Side-chain edits in a minibinder against an Agriterribacter Xre antitoxin

The target was the antitoxin of a type II RES/Xre toxin-antitoxin system from Agriterribacter sp., possibly a single domain of that protein. The site lay toward its C-terminal end and comprised helical residues, a short strand and adjoining loops.

Target sequence: MKRKKKKPVKDKPEDFESKVEEPLAVYGNVHMLPVTDGFSYKKFEKIAAFAPFTQREWGAILHLSEKTLQRYARDNSFFEGIYADRILHIGELIDLGRETFTDMDAFYRWLKREKNILGIKLGFSALTSTKGIQLLIEEMDRIQQGIFI

Starting binder, 67 residues: SLIKAIIKAYEAYPDDEDYLIEVLAIILRRRGPDPSEEEIVKQLKKEASPEDYEKLKKIIKKVFKLL

Here is the predicted structure of the unmutated complex.
């Protein structure tokens, strides 16, 4: 039973450290604080493990090429804040999908089908914009609560 | 009430019966076994217009086949 609580992950040197006590005011954006330990490709993979999306689809959602994502995977690159924010927003959507649908295939089909939500036609491309993602979240909330306008 | 939610959903998705069936299946699965198909159809007859009732009756039968 040698389950090192701190796996070799701790052997990874902390190359960008905050030993310089920089004033936190330098950032001015709360989102910068959560990414000081990095939003690595491995952290993204933990979210993506619960998603029915292909790497091509993730590229569309994040506005990054498949090649860029493959490079990030190889190098365990860190996502800039705007991509990290999008990934977390999709994480909220996935969590709601897991609550709303009993079958992730049903959730994926729901995401892909064109549907008319409050007069707006939304298909898979809705995932490529913040407004589209928010509209999908709101629709699932309505479905779960049985409240329709 | 569940019956109002069904009628409102029907009104919200007038041109996409397949999507309406999907939505109603989700709603009914989350509520469990009650009310039965028979009870829903009976209440729809009271609360929906005659035209809407006939369409909703067929839709509800399809939904229950998926449950």
């Amino acid at each position: 039973m040698k389950r090192k609580k701190k796996k070799p992950v701790k052997d990874k040197p902390e190359d960008f450290e905050s030993k310089v006590e920089e004033p936190l005011a330098v950032y001015g954006n709360v989102h910068m604080l959560p990414v000081t330990d990095g939003f690595s490709y491995k952290k993204f993979e933990k979210i993506a493990a619960f998603a029915p999306f292909t790497q091509r689809e993730w590229g569309a959602i994040l506005h990054l090429s498949e090649k860029t994502l493959q490079r990030y995977a190889r190098d365990n690159s860190f996502f800039e804040g705007i991509y990290a924010d999008r990934i977390l927003h999709i994480g909220e959507l996935i969590d709601l999908g897991r609550e709303t649908f009993t079958d992730m295939d049903a959730f994926y089909r729901w995401l892909k089908r064109e549907k008319n939500i409050l007069g707006i036609k939304l298909g898979f491309s809705a995932l490529t914009s913040t407004k589209g993602i928010q509209l999908l979240i709101e629709e699932m909330d309505r479905i779960q609560q049985g409240i329709f306008i | 009430s569940l019956i109002k939610a069904i009628i409102k959903a029907y009104e919200a998705y007038p041109d996409d019966e397949d999507y309406l069936i999907e939505v109603l299946a989700i709603i009914l699965r989350r509520r469990g076994p009650d009310p039965s198909e028979e009870e829903i159809v009976k209440q729809l007859k009271k609360e929906a217009s005659p035209e809407d009732y006939e369409k909703l009756k067929k839709i509800i039968k399809k939904v229950f086949k998926l449950l």

All structures were computed, and every statement about binding rests on an assessment of those modelled interfaces rather than on measurement. The starting binder could not be placed on the target with confidence. Each mutant was made from the best design so far and compared with it, and all edits were in the binder.

(1) Phenylalanine in place of Ala12 was predicted to be strongly advantageous. The binder now took up a defined position, with the new ring, in its first helix, resting against target Ile117, Leu118 and Arg142. Two aliphatic side chains and the hydrocarbon stem of an arginine offer a largely nonpolar surface, which a ring could presumably cover and a methyl group could not. This mutant became the best design so far.

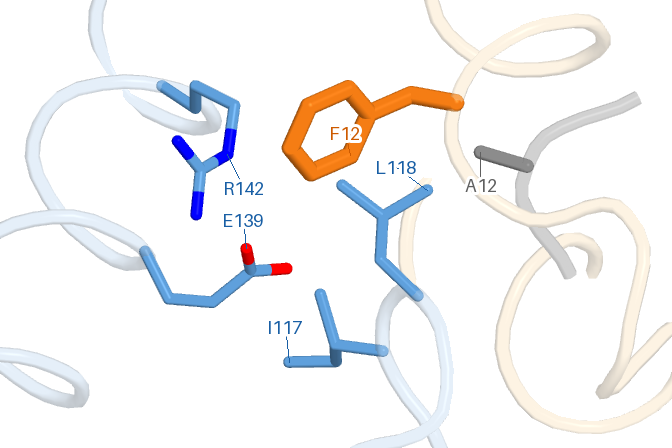
Phenylalanine in place of Ala12, with the old side chain in gray, the new one in orange, and target Ile117, Leu118, Glu139 and Arg142 in blue. Here and below, any dashes link polar atoms that lie close in one sampled model; the description keeps to bonds found in a majority of the models.

(2) With glutamine in place of Asp16, tyrosine in place of Ile27 and tyrosine in place of Arg30, the mutant was predicted to bind more tightly. Gln16, in the loop between the first two helices, kept the aspartate's hydrogen bond to the backbone of target Asn116 but lacked its salt bridge to Arg113. In the second helix, Tyr27 lay against target Ile143 and Gly146, whereas isoleucine had met Gly146 and Ile147. Arg30 had bonded to the backbone of target Glu99 and Thr100 and touched Ile147; Tyr30 hydrogen-bonded to Glu99 and Gln144 and leaned on both, as well as on Thr100.

The binder also shifted. Its Ala9 reached target Phe148, and Phe12 exchanged Ile117 for Phe148 and Ile149, while Tyr19 stopped pressing against target Glu139 and Arg31 lost a bond to the Gly146 backbone. Broader nonpolar contact may explain the gain, but no single edit could be credited. All three were carried forward.

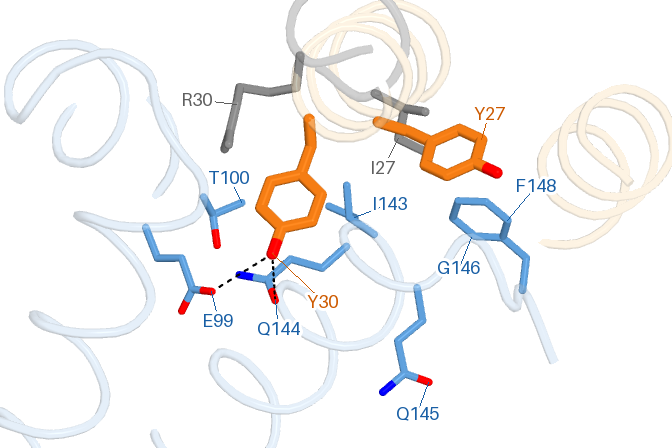
Tyrosines in place of Arg30 and Ile27, with target Glu99, Thr100, Ile143, Gln144 and Gly146.

(3) Tyrosine in place of Glu22 was predicted to be damaging. The glutamate, in the second helix, had formed a salt bridge with target Arg113. Tyrosine instead lay against Trp110 and Arg113 and hydrogen-bonded to the backbone of Ala106. These contacts apparently did not make up for the charge pair, and Glu22 was retained.

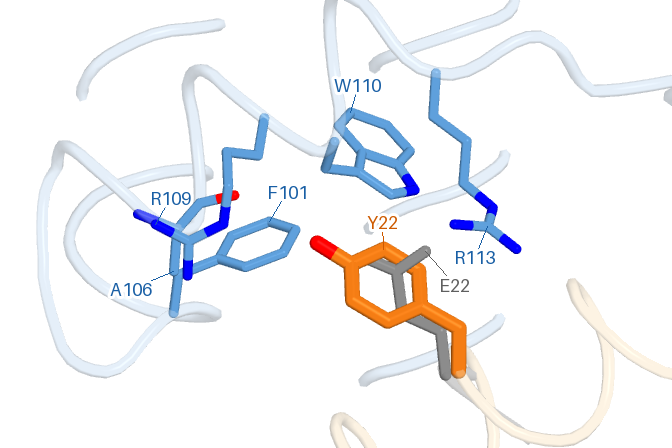
Tyrosine in place of Glu22, with target Ala106, Trp110 and Arg113.

(4) Arginine in place of Tyr19 was predicted to weaken binding greatly, and left no reliable model of the complex. Tyr19, early in the second helix, had hydrogen-bonded to target Trp110 and Glu139 while lying against Arg113 and Lys115. Arginine probably suited this position poorly because it removed the ring and brought a positive charge beside two basic residues.

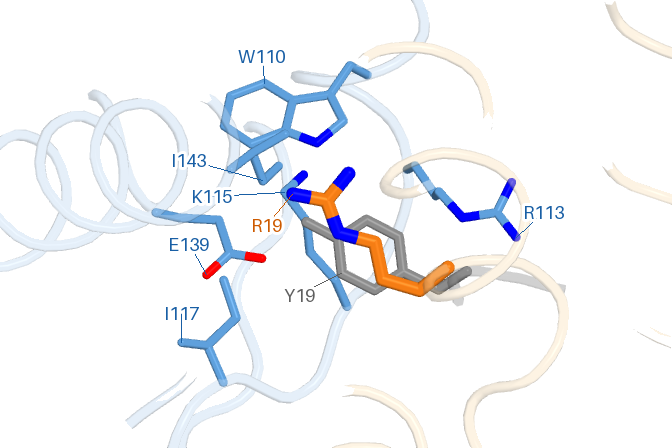
Arginine in place of Tyr19, superimposed on the earlier design, with target Trp110, Arg113, Lys115 and Glu139.

(5) The mutant with arginine in place of Ile26 was predicted to bind far more weakly. Isoleucine had projected from the second helix onto target Phe101 and Ile143, whereas the arginine version had no dependable placement. Burying a charged group against this hydrophobic pair would be costly, which was the likely reason.

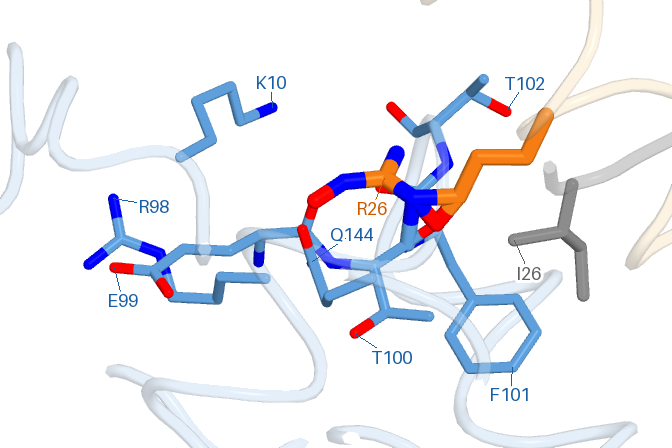
Arginine in place of Ile26, with target Glu99, Thr100, Phe101 and Gln144.

(6) Aspartate in place of Gln16, together with lysine in place of Tyr30, was predicted to be highly damaging. Asp16 recovered the salt bridge to target Arg113 but lost hold of Asn116. Lys30 bonded to the backbone of target Glu99 and touched Gln144, covering less of that patch than the ring had. Neither the restored charge pair nor renewed contact between binder Tyr19 and target Glu139 was enough to compensate.

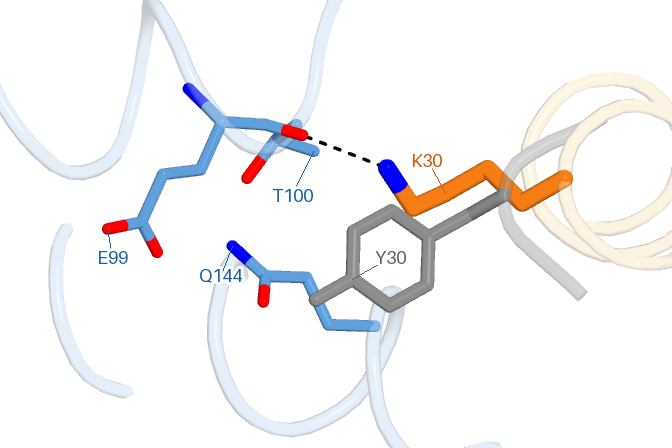
Lysine in place of Tyr30, with target Glu99, Thr100 and Gln144.

(7) Much weaker binding was predicted for leucine in place of Tyr13, isoleucine in place of Glu22 and valine in place of Arg29. The binder's position became uncertain. Tyr13, in the loop, had hydrogen-bonded to target Glu139 and rested on it and Phe148; Glu22 had paired with target Arg113; and Arg29 had touched target Thr102. Aliphatic side chains could supply neither the hydrogen bond nor the salt bridge, although the share of each edit was unresolved.

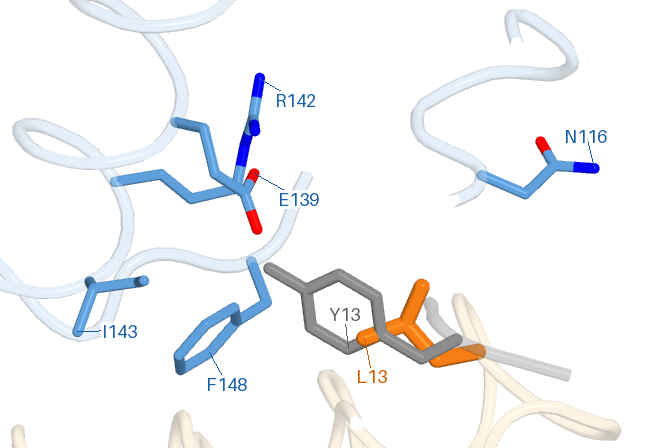
Leucine in place of Tyr13, superimposed on the earlier design, with target Glu139, Arg142 and Phe148.

(8) Arginine in place of Gln16 and methionine in place of Tyr30 were together predicted to be very damaging. Arg16 only grazed target Glu114 and Asn116, without the glutamine's backbone hydrogen bond. Met30 stayed against target Gln144 but gave up Glu99 and Thr100 and made no hydrogen bonds. Either loss of polar anchoring could have contributed.

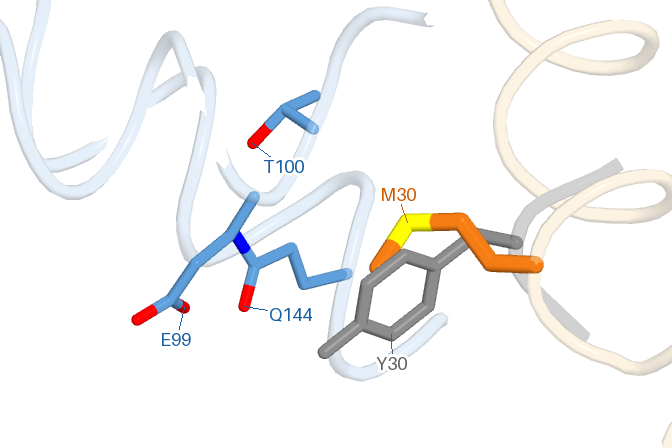
Methionine in place of Tyr30, with target Glu99, Thr100 and Gln144.

(9) A mutant carrying leucine in place of Phe12, glutamate in place of Gln16 and lysine in place of Arg29 was predicted to bind much more weakly. Leu12 kept target Phe148 and Ile149 but no longer reached Leu118 or Arg142. Glu16 traded target Asn116 for a salt bridge with Arg113, and Lys29 left Thr102 for the Glu99 backbone. The binder moved, separating its Tyr13 from target Glu139 and Phe148, while its Tyr19, Leu24 and Ile26 gained contact with target Trp110, Phe148 and Thr100, respectively. Even chemically conservative edits thus disturbed the fit, perhaps partly because leucine was too small to span the patch.

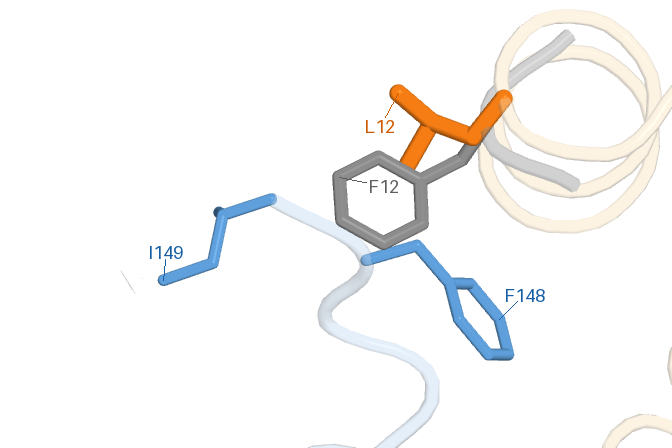
Leucine in place of Phe12, with the two binders superimposed and target Phe148 and Ile149 drawn.

(10) Valine in place of Lys8, tyrosine in place of Glu22 and tryptophan in place of Tyr27 were jointly predicted to be severely damaging. These binder positions had previously faced target Phe148 (loosely), Arg113, and Ile143 with Gly146, respectively. The binder now sat elsewhere, with Val8 against target His63 and Tyr83, Tyr22 against target Pro23 and Tyr27, and Trp27 against target Glu80 and Ile82. The relocation prevented any judgement of how each side chain would fit the original site.

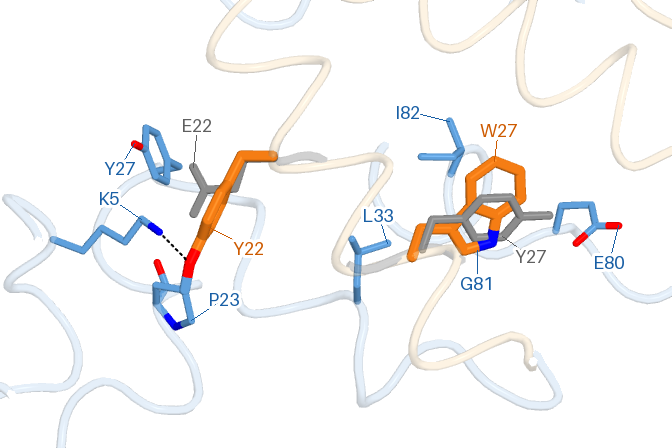
Tryptophan in place of Tyr27 and tyrosine in place of Glu22, with the two binders superimposed and target Pro23, Tyr27, Glu80 and Ile82 drawn.

(11) With methionine in place of Phe12, leucine in place of Gln16 and leucine in place of Tyr30, predicted binding was far weaker. No trustworthy arrangement emerged. The edits removed the ring beside target Leu118 and Phe148 and the hydrogen bonds to Asn116, Glu99 and Gln144, suggesting that hydrophobicity alone could not replace shape and polar pairing.

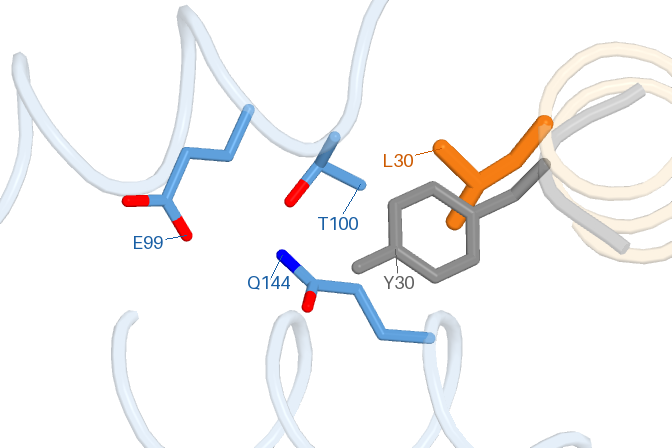
Leucine in place of Tyr30, with target Glu99, Thr100 and Gln144.

(12) Glutamine in place of Asp18, combined with lysine in place of Tyr19, was predicted to be strongly damaging. The complex could not be modelled with confidence. Asp18 had bonded to target Arg113 through its own backbone, which glutamine could in principle also do. Loss of the Tyr19 bonds to target Trp110 and Glu139 was the likelier cause, since a basic residue there had been sufficient for a similar result in mutant 4.

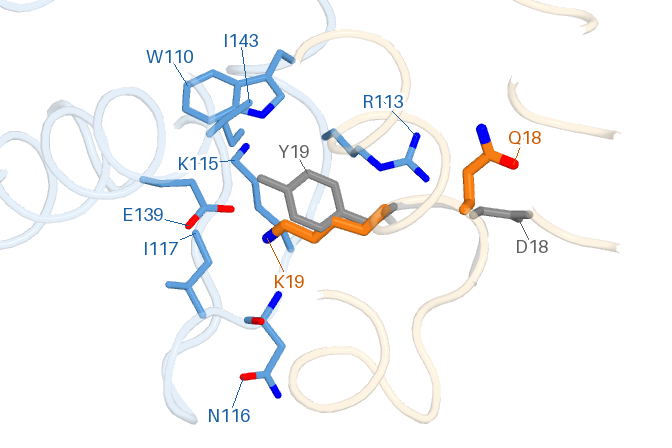
Lysine in place of Tyr19 and glutamine in place of Asp18, superimposed on the earlier design, with target Trp110, Arg113, Lys115 and Glu139.

(13) The mutant with lysine in place of Phe12 was predicted to bind far more weakly. Phenylalanine had spanned target Leu118, Arg142, Phe148 and Ile149, but lysine made no lasting contact. The binder slid, bringing its Leu24 and Tyr27 onto target Phe148 and pulling its Tyr13 off Glu139 and Phe148. This single edit suggested that the ring also held the neighbouring tyrosine in position.

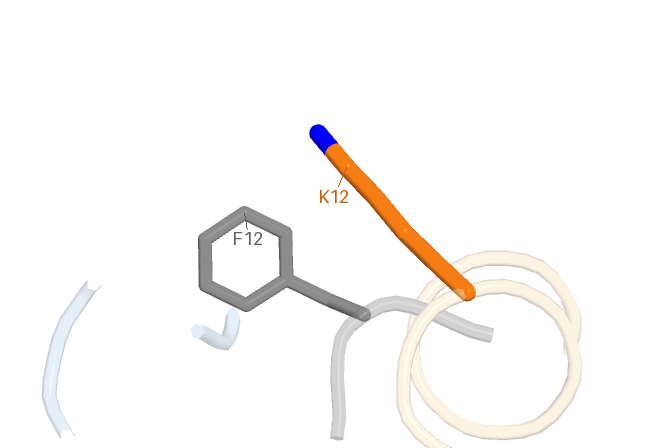
Lysine in place of Phe12, with the two binders superimposed and no target residue near enough to be drawn.

(14) Asparagine in place of Lys8 and asparagine in place of Arg29 were together predicted to be advantageous. Asn8, in the first helix, only brushed target Phe148, as lysine had, and Asn29, in the second, touched target Thr102 more lightly than arginine had. Binder Glu22 settled against target Arg113, while binder Tyr30 lost its hydrogen bond to target Gln144. These small changes did not clearly explain the gain. Both edits were kept, and this mutant became the best design so far.

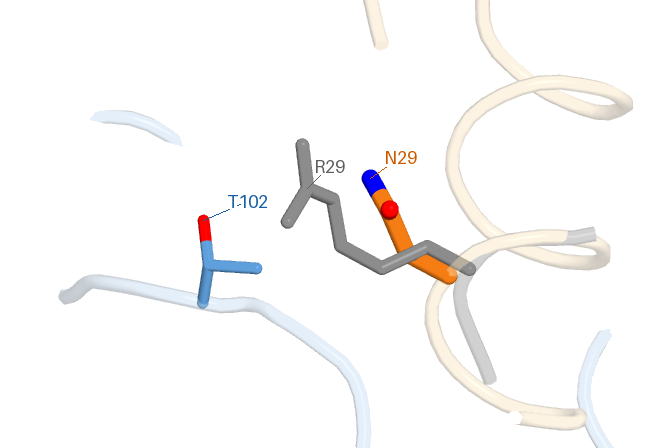
Asparagine in place of Arg29, with target Thr102.

(15) A large loss of binding was predicted for glutamate in place of Tyr13 with asparagine in place of Tyr30. The binder no longer had a well-defined position. Glu13 would have put a negative charge beside target Glu139, the tyrosine's hydrogen-bond partner, and Asn30 was probably too short to cover target Glu99, Thr100 and Gln144 as the ring had.

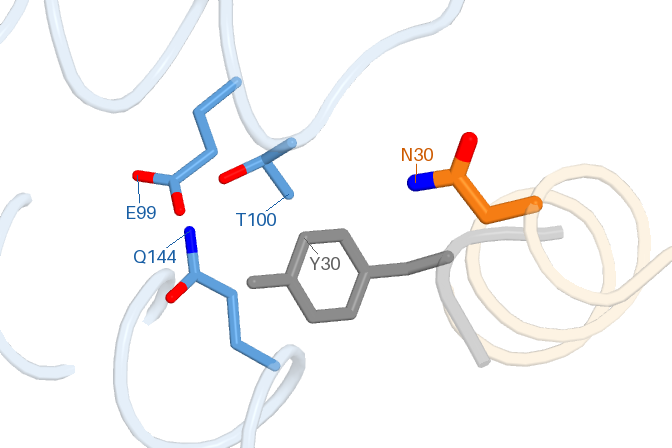
Asparagine in place of Tyr30, superimposed on the earlier design, with target Glu99, Thr100 and Gln144.

(16) Lysine in place of Phe12, paired with isoleucine in place of Tyr27, was predicted to be highly damaging. The placement was again unreliable. Lys12 alone had caused a large predicted loss in mutant 13, so the cost of removing the tyrosine from target Ile143 and Gly146 could not be established.

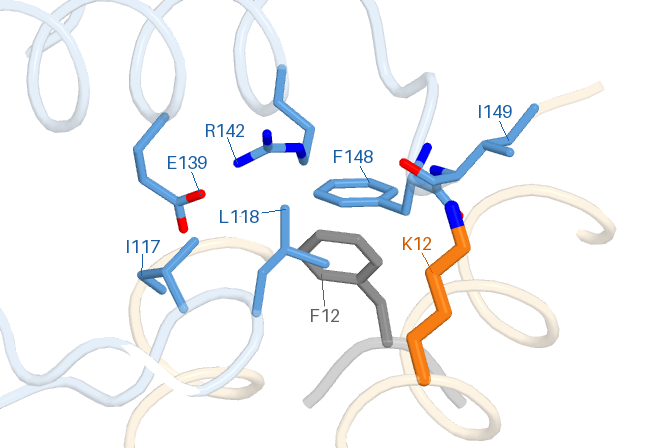
Lysine in place of Phe12, superimposed on the earlier design, with target Leu118, Arg142, Phe148 and Ile149.

(17) With serine in place of Gln16 and isoleucine in place of Asp18, the mutant was predicted to bind much more weakly. Neither new residue consistently met the target, although binder Tyr19 gained contact with target Glu139. Asp18 had by then only skimmed target Arg113, so the more evident loss was the glutamine's bond to the backbone of target Asn116, which serine was perhaps too short to reach.

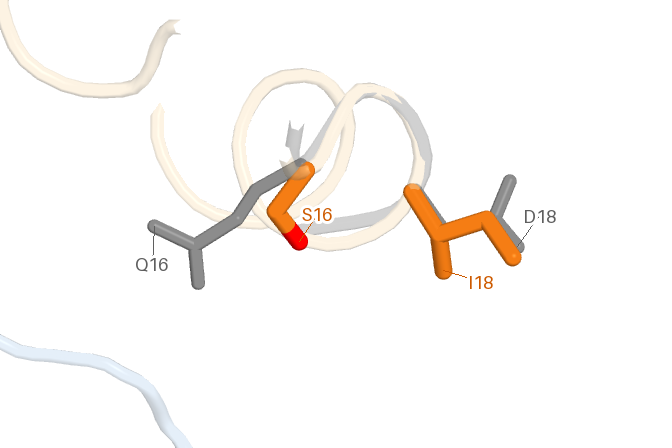
Serine in place of Gln16 and isoleucine in place of Asp18, with the two binders superimposed and no target residue near enough to be drawn.

(18) Alanine in place of Phe12 and proline in place of Ile26 were together predicted to be severely damaging. As with the starting binder, which also had Ala12, no convincing complex was obtained. Besides the loss of the ring, proline replaced the side chain facing target Phe101 and Ile143 and may have distorted the second helix, since it cannot donate a backbone hydrogen bond.

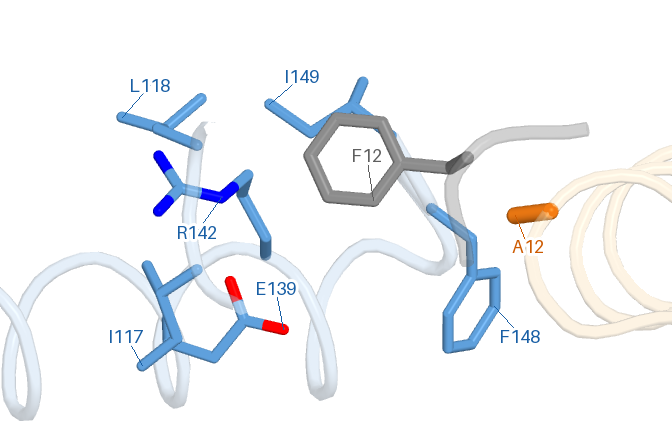
Alanine in place of Phe12, with target Leu118, Arg142, Phe148 and Ile149.

The best design overall was mutant 14, which carried Asn8, Phe12, Gln16, Tyr27, Asn29 and Tyr30. Its interface was modelled with confidence, and it was predicted to bind far more tightly than the starting binder.

Final sequence: SLIKAIINAYEFYPDQEDYLIEVLAIYLNYRGPDPSEEEIVKQLKKEASPEDYEKLKKIIKKVFKLL

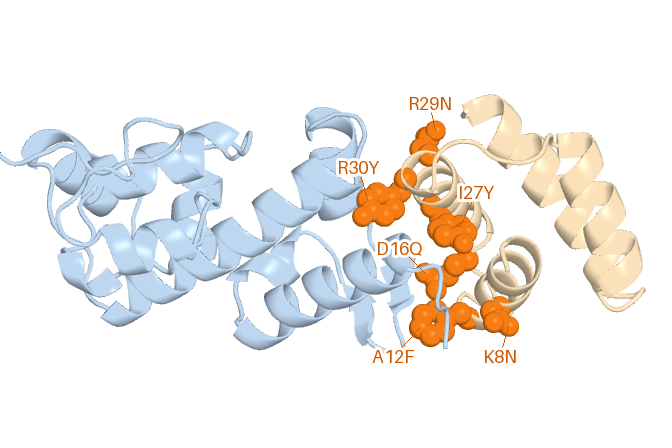
The final complex, with the target in pale blue, the binder in pale orange and the side chains that differ from the start as orange spheres.

The predictions favored a nonpolar core bordered by specific polar contacts. Single edits gave the firmest support to four binder positions: phenylalanine at 12, against target Leu118, Arg142, Phe148 and Ile149; tyrosine at 19, bonded to target Trp110 and Glu139; glutamate at 22, paired with target Arg113; and isoleucine at 26, against target Phe101 and Ile143. Binder Ala5, Ala9 and Val23, never edited, added nonpolar contact around target Ile143, Gly146 and Phe148.

Combined edits gave less direct support to binder Tyr13 at target Glu139 and Phe148, Gln16 at the Asn116 backbone, Tyr27 at Ile143 and Gly146, and Tyr30 at Glu99, Thr100 and Gln144. Asparagines at the peripheral positions 8 and 29 were favored as a pair. The predictions argued against positive charge at 12, 19 or 26, a small residue at 12, and giving up the salt bridge at 22. Every mutant that replaced Gln16, Tyr13 or Tyr30 was also predicted to bind much more weakly, even when it gained a new salt bridge, though always alongside other edits.